Biochemist: The target is transcription elongation factor GreAB from Pseudomonadota, possibly just one domain: MSERPAIYVLDHDFDRLSAMLEKQPNGNATAEALLQELDRATLVETENLPAGTVTMNSLVHFKNEGNDAEYKLRLVYPRQPEADEEHVSVLAPAGAALLGLRVGDRIDWPLAGKKKLSLKIIHVTHVN

The starting design is a 64-residue minibinder: MSEEEYARLFILYLLMAENEEEAFRYFLRAYAGEGPSEEEREEARKLFESFLKEYYPDYFEEEQ

Modelled complex:
């Protein structure tokens, strides 16, 4: 099966993600998939990051193409912040899928009855 | 709450959660607020599990 292209990851994010993943118990499918993506990632500094790339701490705005519902989620490390905004952990299935995607990319989830949840990234704000 | 808005919230909580129990906790808080009764919690669980089966029955347990 063809793998998606290698993602761009900021050097700082790579270091912190690697450390976090070393602490995960074996058998976590999301953590294992994320390790594989990081192992083949292109590491860059902020000035070389392609425009619209999802990084850790990005605010990601996306749209359900089936009904035009919109979501705005910040991609975070797996602590439950007492945040003023909605967030997604990088160890959640959606969070792991978001890392390294770019504006215009889609995440597709099969639904029962041959339907599909398709979420398109329409905006990314890097929040430092 | 409209049917559209309820479906949006369910999907939102599914996306936010690392696992099914966490998604259910988000759902329960929206469904019943603070301090749900045991009856409310059981009702919310039935609804949550019904929605999960309807949209993606293996979302947390088999593949990403």
């Amino acid at each position: 099966m063809s793998e998606r292209p290698a993602i761009y990851v900021l050097d700082h994010d790579f270091d912190r993600l690697s450390a976090m993943l070393e602490k995960q118990p074996n058998g976590n499918a999301t953590a294992e998939a994320l390790l594989q993506e990081l192992d083949r990632a292109t590491l860059v500094e902020t000035e070389n990051l392609p425009a619209g790339t999802v990084t850790m701490n990005s605010l990601v705005h996306f749209k359900n193409e089936g009904n035009d519902a919109e979501y705005k989620l910040r991609l975070v490390y797996p602590r439950q912040p007492e945040a003023d905004e909605e967030h997604v952990s990088v160890l959640a299935p959606a969070g792991a899928a978001l890392l390294g995607l770019r504006v215009g990319d889609r995440i597709d989830w099969p639904l029962a009855g041959k339907k599909k949840l398709s979420l398109k990234i329409i905006h990314v704000t890097h929040v430092n | 709450m409209s049917e559209e808005e309820y479906a949006r919230l369910f999907i939102l909580y599914l996306l936010m959660a690392e696992n099914e129990e966490e998604a259910f906790r988000y759902f329960l808080r929206a469904y019943a607020g603070e301090g749900p009764s045991e009856e409310e919690r059981e009702e919310a669980r039935k609804l949550f599990e019904s929605f999960l089966k309807e949209y993606y029955p293996d979302y947390f347990e088999e593949e990403q």

Where does it sit?

Structural biologist: All structures and changes in binding here are predictions, not measurements. The binder's first helix lays I11, L12 and L15 against target strands bearing Y71, L73 and L117. Binder R8 and E18 add hydrogen bonds at either end. Each mutant is compared with the template, the best design so far.

Biochemist: What do R8F, M16S and E18F do together?

Structural biologist: Predicted affinity decreases sharply. Phenylalanine cannot make the side-chain hydrogen bonds from R8 to the target's E70 backbone or from E18 to target S89, while serine shortens the lightly engaged M16. No reliable placement emerges, and no single substitution can be blamed.

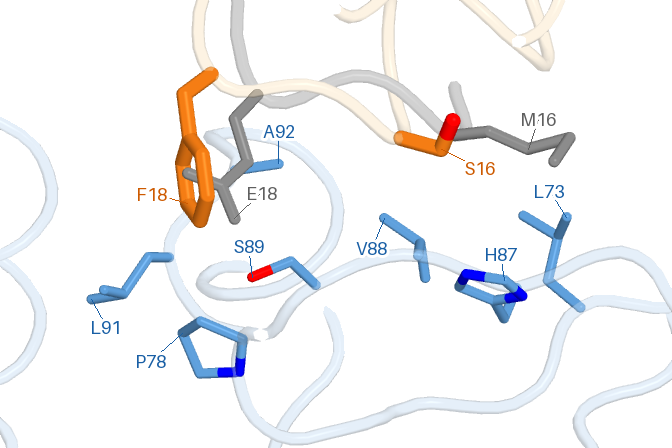
E18F and M16S near target L73, S89 and L91, with old side chains gray, new ones orange and target residues blue. Dashes in these pictures mark polar contacts in a single prediction; some don't hold up in repeat predictions, and the text doesn't count them.

Biochemist: And L12K, L15I and Y26L?

Structural biologist: That mutant scores above the start and becomes the template. In a shifted pose, K12 keeps leucine's contact with target Y71, adding a salt bridge to target E86 and hydrogen bonds to the target backbone at A83 and E85. Lysine plausibly suits this spot by pairing a greasy stem with a charged tip. I15 adds target W109 to its hydrophobic neighbours, and L26 in helix 2 rests against target P81, E82 and A83, whereas tyrosine only grazed target H87. Their contributions cannot be separated.

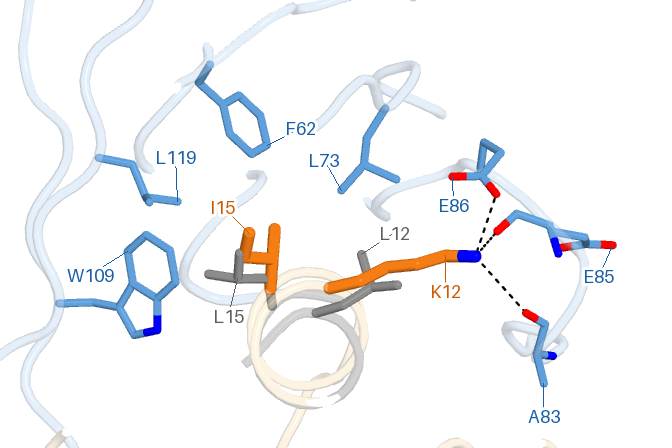
L15I and L12K with target F62, L73, E85, E86 and W109.

Biochemist: What about M16I on that template?

Structural biologist: It brings a large predicted loss. M16 in helix 1 lies against target L73, and the mutant has no dependable pose. A rigid, branched side chain may fit this particular template less well than flexible methionine.

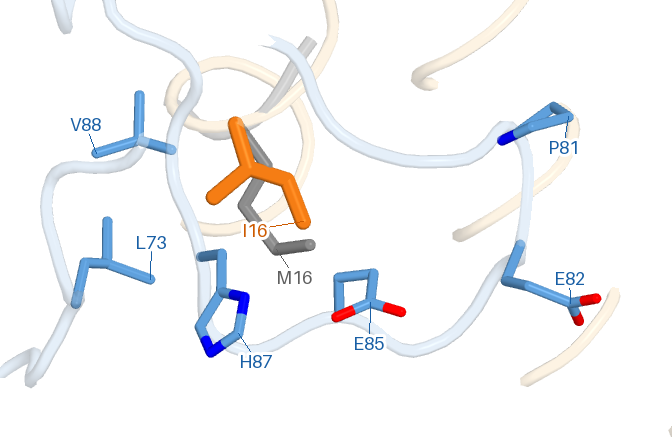
M16I with target L73, H87 and V88.

Biochemist: How does D58E fare?

Structural biologist: It scores far below the template, with its position uncertain. D58, in a binder loop, has a backbone hydrogen bond with target K114. Glutamate keeps both backbone and charge, so that contact does not explain the result.

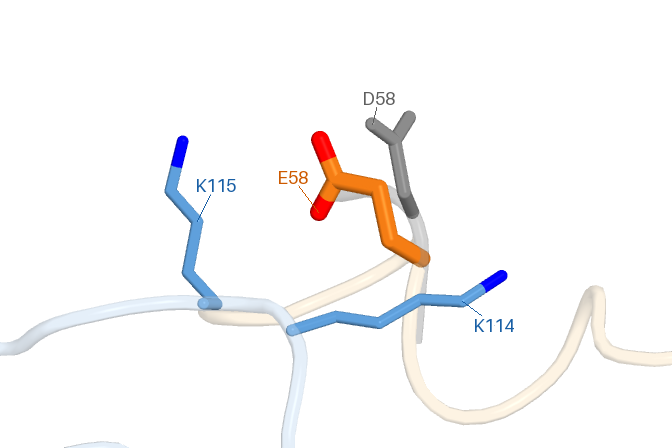
D58E beside target K114 and K115.

Biochemist: And Y55V, in helix 3?

Structural biologist: Predicted affinity decreases greatly. Y55 hydrogen-bonds to target N67 and leans on target L117. Valine lacks the hydroxyl and the reach, which may be why no convincing complex forms.

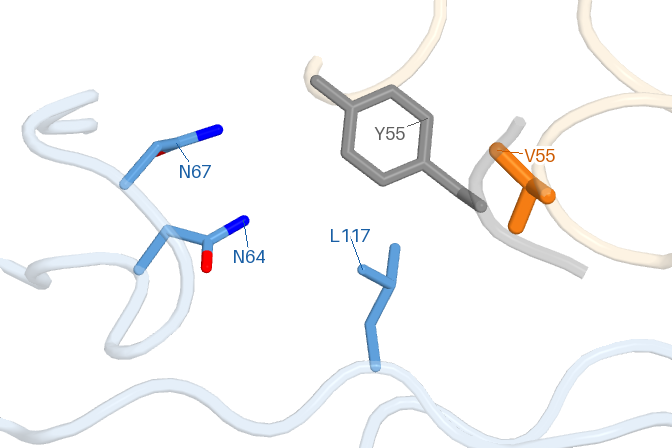
Y55V with target N64, N67 and L117.

Biochemist: What comes of I11W, E18W and E22L?

Structural biologist: A large predicted loss. In the template, I11 contacts target Y71 and L117, loop residue E18 meets target A92, and E22 in helix 2 meets target P81. The tryptophans could crowd the interface, but without a trustworthy pose that remains a guess.

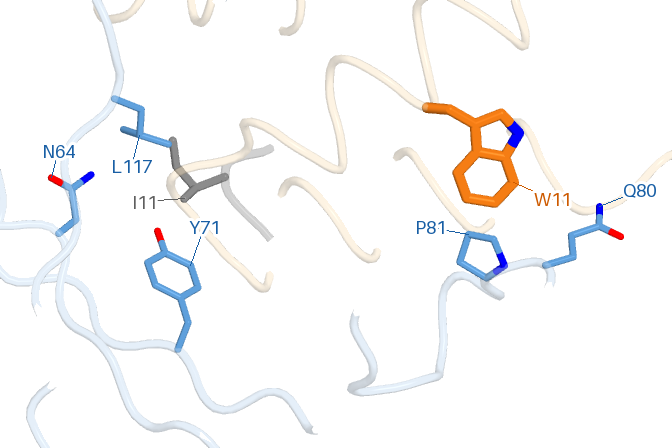
I11W overlaid on the template's pose, with target Y71 and L117.

Biochemist: How about R8K, I11L and L14M, all in helix 1?

Structural biologist: Together they score far below the template and leave the docking unresolved. Lysine may not reproduce R8's bond to the target's E70 backbone, and leucine reshapes the side chain facing target Y71 and L117. L14 only brushes target W109 and L117. The cause is not isolated.

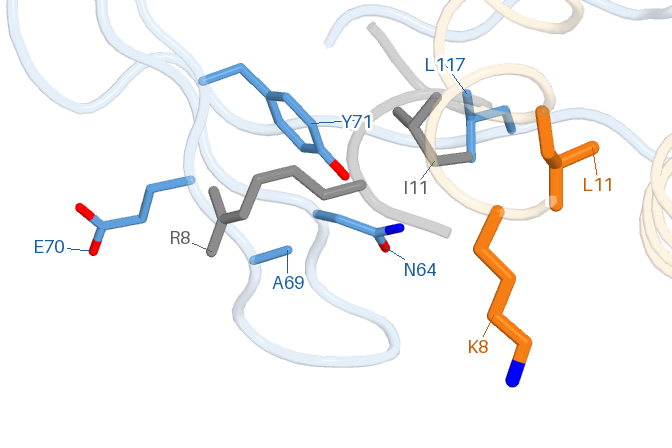
R8K and I11L overlaid on the template's pose, with target E70, Y71 and L117.

Biochemist: What does Y13L do?

Structural biologist: Predicted affinity decreases steeply. Y13 in helix 1 sits against target A83 and hydrogen-bonds to its backbone. The mutant cannot be placed reliably, perhaps because leucine offers that target loop neither a ring nor a polar group.

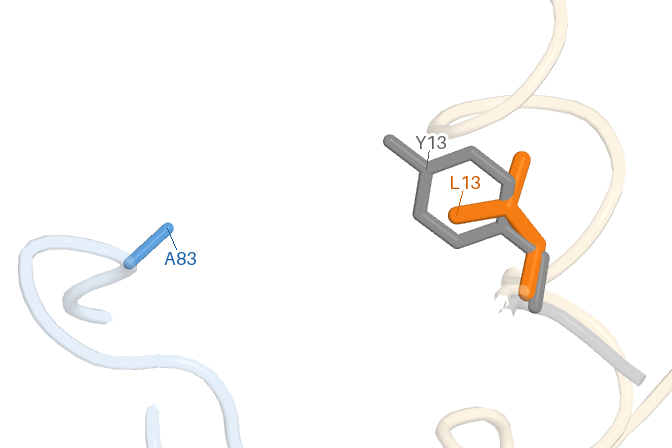
Y13L beside target A83.

Biochemist: And I11V, E18Q and L52A?

Structural biologist: The predicted loss is large, with no settled arrangement. Valine trims the side chain facing target Y71 and L117, glutamine removes a charge beside target A92, and alanine shortens a helix 3 residue that skims target L111. Any of these might contribute.

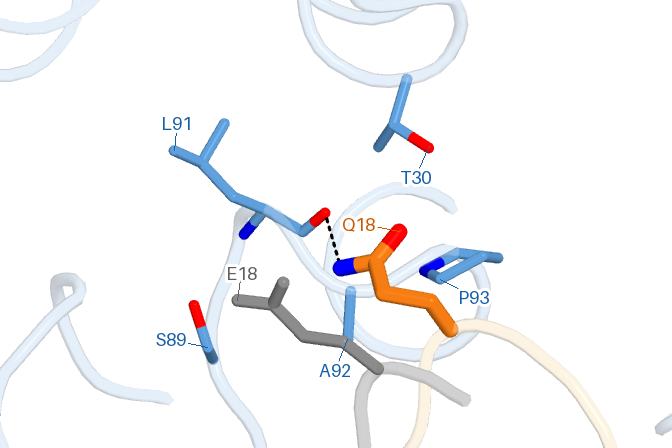
E18Q with target S89, L91 and A92.

Biochemist: What about R8S alone?

Structural biologist: It scores below the template. Arginine bonds to the target's E70 backbone and lies along target Y71, whereas serine makes no lasting contact. The binder shifts, gaining a bond from E18 to target S89 but losing those from K12 and Y13 to the target backbone. Arginine's reach may help hold this template's pose.

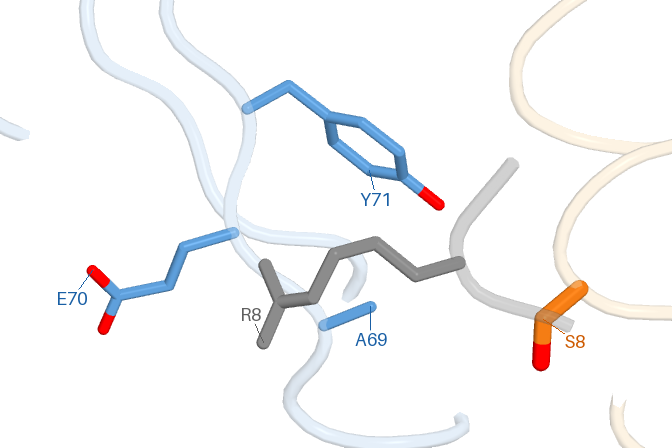
R8S with target A69, E70 and Y71.

Biochemist: How do K12H, M16A and L26N fare?

Structural biologist: Predicted affinity decreases sharply, and no clear pose remains. Histidine is shorter than lysine and mostly neutral, so it probably loses the salt bridge to target E86. Alanine offers less surface to target L73, and asparagine puts a polar group where leucine met target P81 through A83.

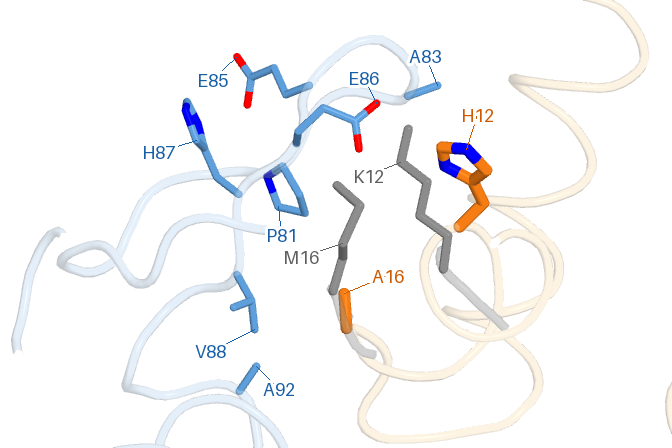
K12H and M16A overlaid on the template's pose, with target A83, E85, E86 and V88.

Biochemist: And M16N by itself?

Structural biologist: It scores far below the template, without a credible placement. Methionine's partner is target L73, and a short polar amide is probably a poor match for that hydrophobic side chain.

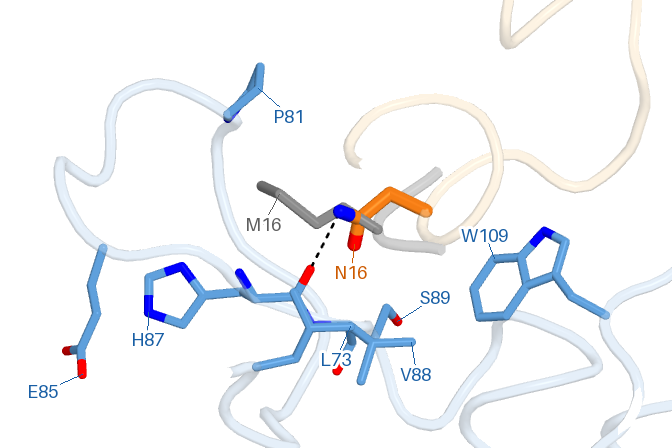
M16N with target L73, V88 and W109.

Biochemist: What happens with I11Q, L14R and L26F?

Structural biologist: Predicted affinity is about unchanged, so the template stays. Q11 leaves target Y71 and L117 to graze target N67, R14 is as peripheral as leucine was, and F26 keeps only target A83. As the pose shifts, R8 loses its contacts while Y13 gains a hydrogen bond to target E85, so gains and losses may cancel.

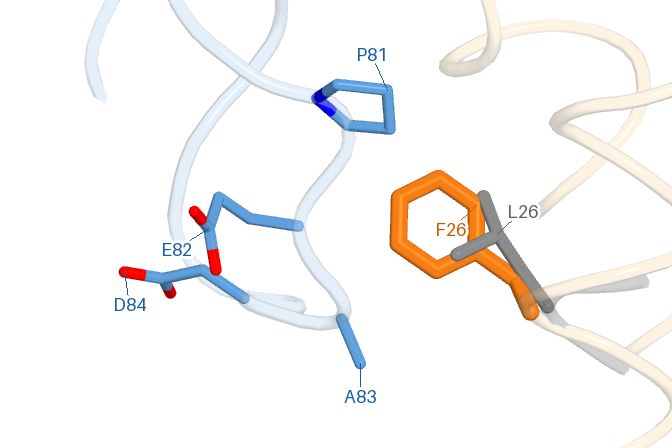
L26F with target P81, E82, A83 and D84.

Biochemist: And I11Q, M16I and E49M?

Structural biologist: Predicted affinity increases, and this becomes the template. Q11 again trades its hydrophobic contacts for a light touch on target N67. I16 reaches target V88 as well as L73, while position 49 in helix 3 has no stable target contact before or after. The shifted binder loses R8's contacts but gains hydrogen bonds from Y13 to target E85 and between the backbones of I15 and target A94. Since M16I alone gives a large predicted loss, its effect evidently depends on its companions. Perhaps Q11 permits a pose that accommodates isoleucine.

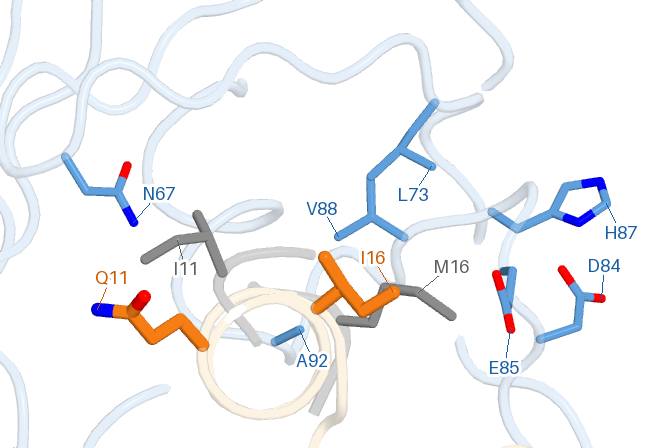
M16I and I11Q with target N67, L73 and V88.

Biochemist: What does Y55F do here?

Structural biologist: It scores about level with the template and is not kept. Either ring merely brushes target K115, so the hydroxyl seems dispensable in this pose. Y55V belongs to an earlier template where tyrosine is more engaged, so the two are not directly comparable.

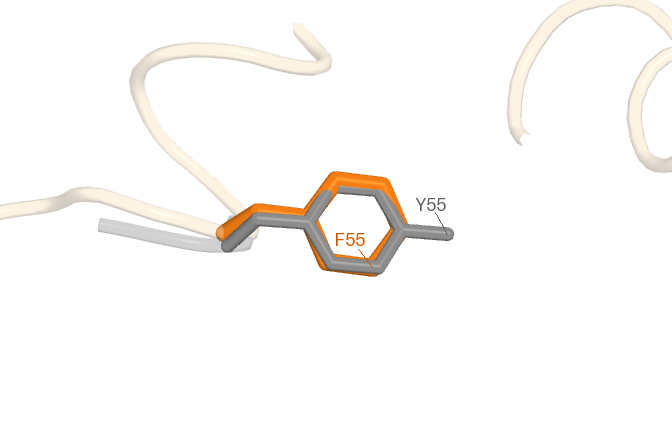
Y55F, with no target residue close enough to draw.

Biochemist: How about Y13L, I15W and E22F?

Structural biologist: They give a large predicted loss and no well-defined complex. Leucine cannot keep Y13's hydrogen bond to target E85, and tryptophan may be too bulky where I15 fits against target A94 and L117. E22 has only marginal contact with target A83.

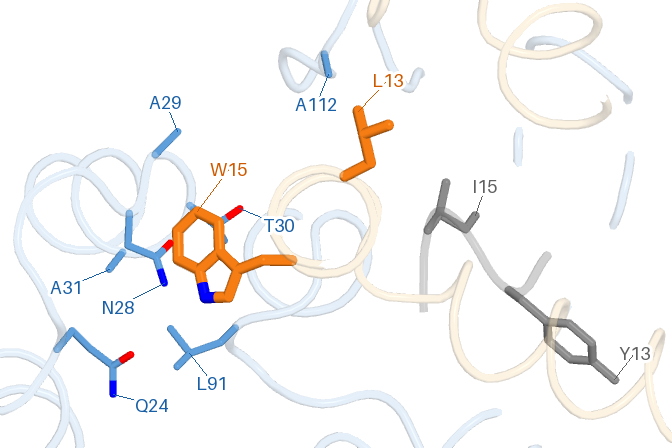
I15W and Y13L overlaid on the template's pose, with target T30, L91 and A112.

Biochemist: And L14M alone?

Structural biologist: It brings a predicted gain and is carried forward. Both leucine and methionine only skim target P93 from helix 1, so the contacts do not explain it. Its earlier appearance beside R8K and I11L, on another template, shows how little a combined loss says about each member.

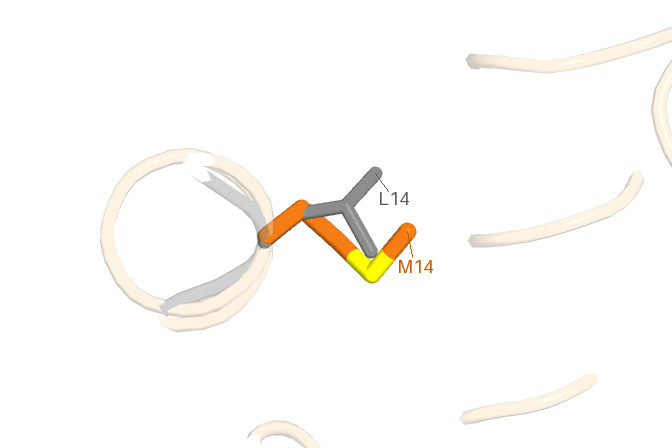
L14M, with no target residue near enough to show.

Biochemist: Which design is best overall?

Structural biologist: The one carrying I11Q, L12K, L14M, L15I, M16I, Y26L and E49M, which scores far above the start and has a confidently predicted interface: MSEEEYARLFQKYMIIAENEEEAFRLFLRAYAGEGPSEEEREEARKLFMSFLKEYYPDYFEEEQ

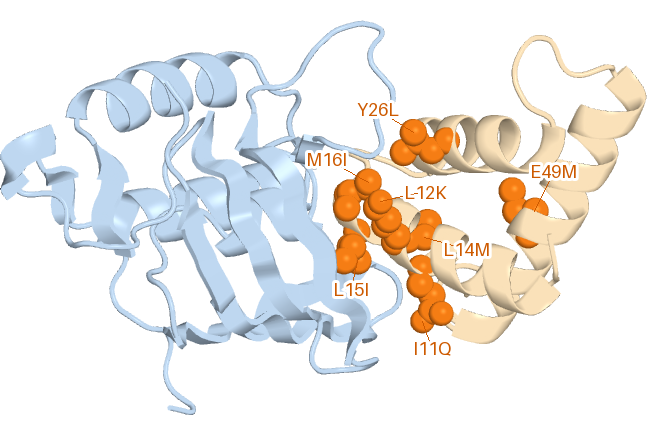
The final complex, with the target pale blue, the binder pale orange and side chains that differ from the start as orange spheres.

Biochemist: So what does this target want from a binder?

Structural biologist: The predictions favor a first helix with medium-sized hydrophobic side chains beside polar ones. I15 meets target A94, L111 and L117, and I16 meets target L73 and V88. Next to them, positively charged K12 and hydrogen-bonding Y13 engage target E85, while Q11 bonds to target N67. Methionine is favored at 14 for no evident structural reason. Beyond that helix, E18 bonds to target S89, L26 covers target A83 and D84, and binder Y55, Y56, D58 and Y59 line the target stretch from A112 to K115.

They disfavor asparagine at binder position 16, leucine at 13, valine at 55, glutamate at 58 and, in the earlier pose, serine at 8. Bulky aromatics at 11, 15 or 18 also look unfavorable, though they appear only in combinations. Isoleucine at 16 is favored only alongside Q11 and M49, so those substitutions are best carried together.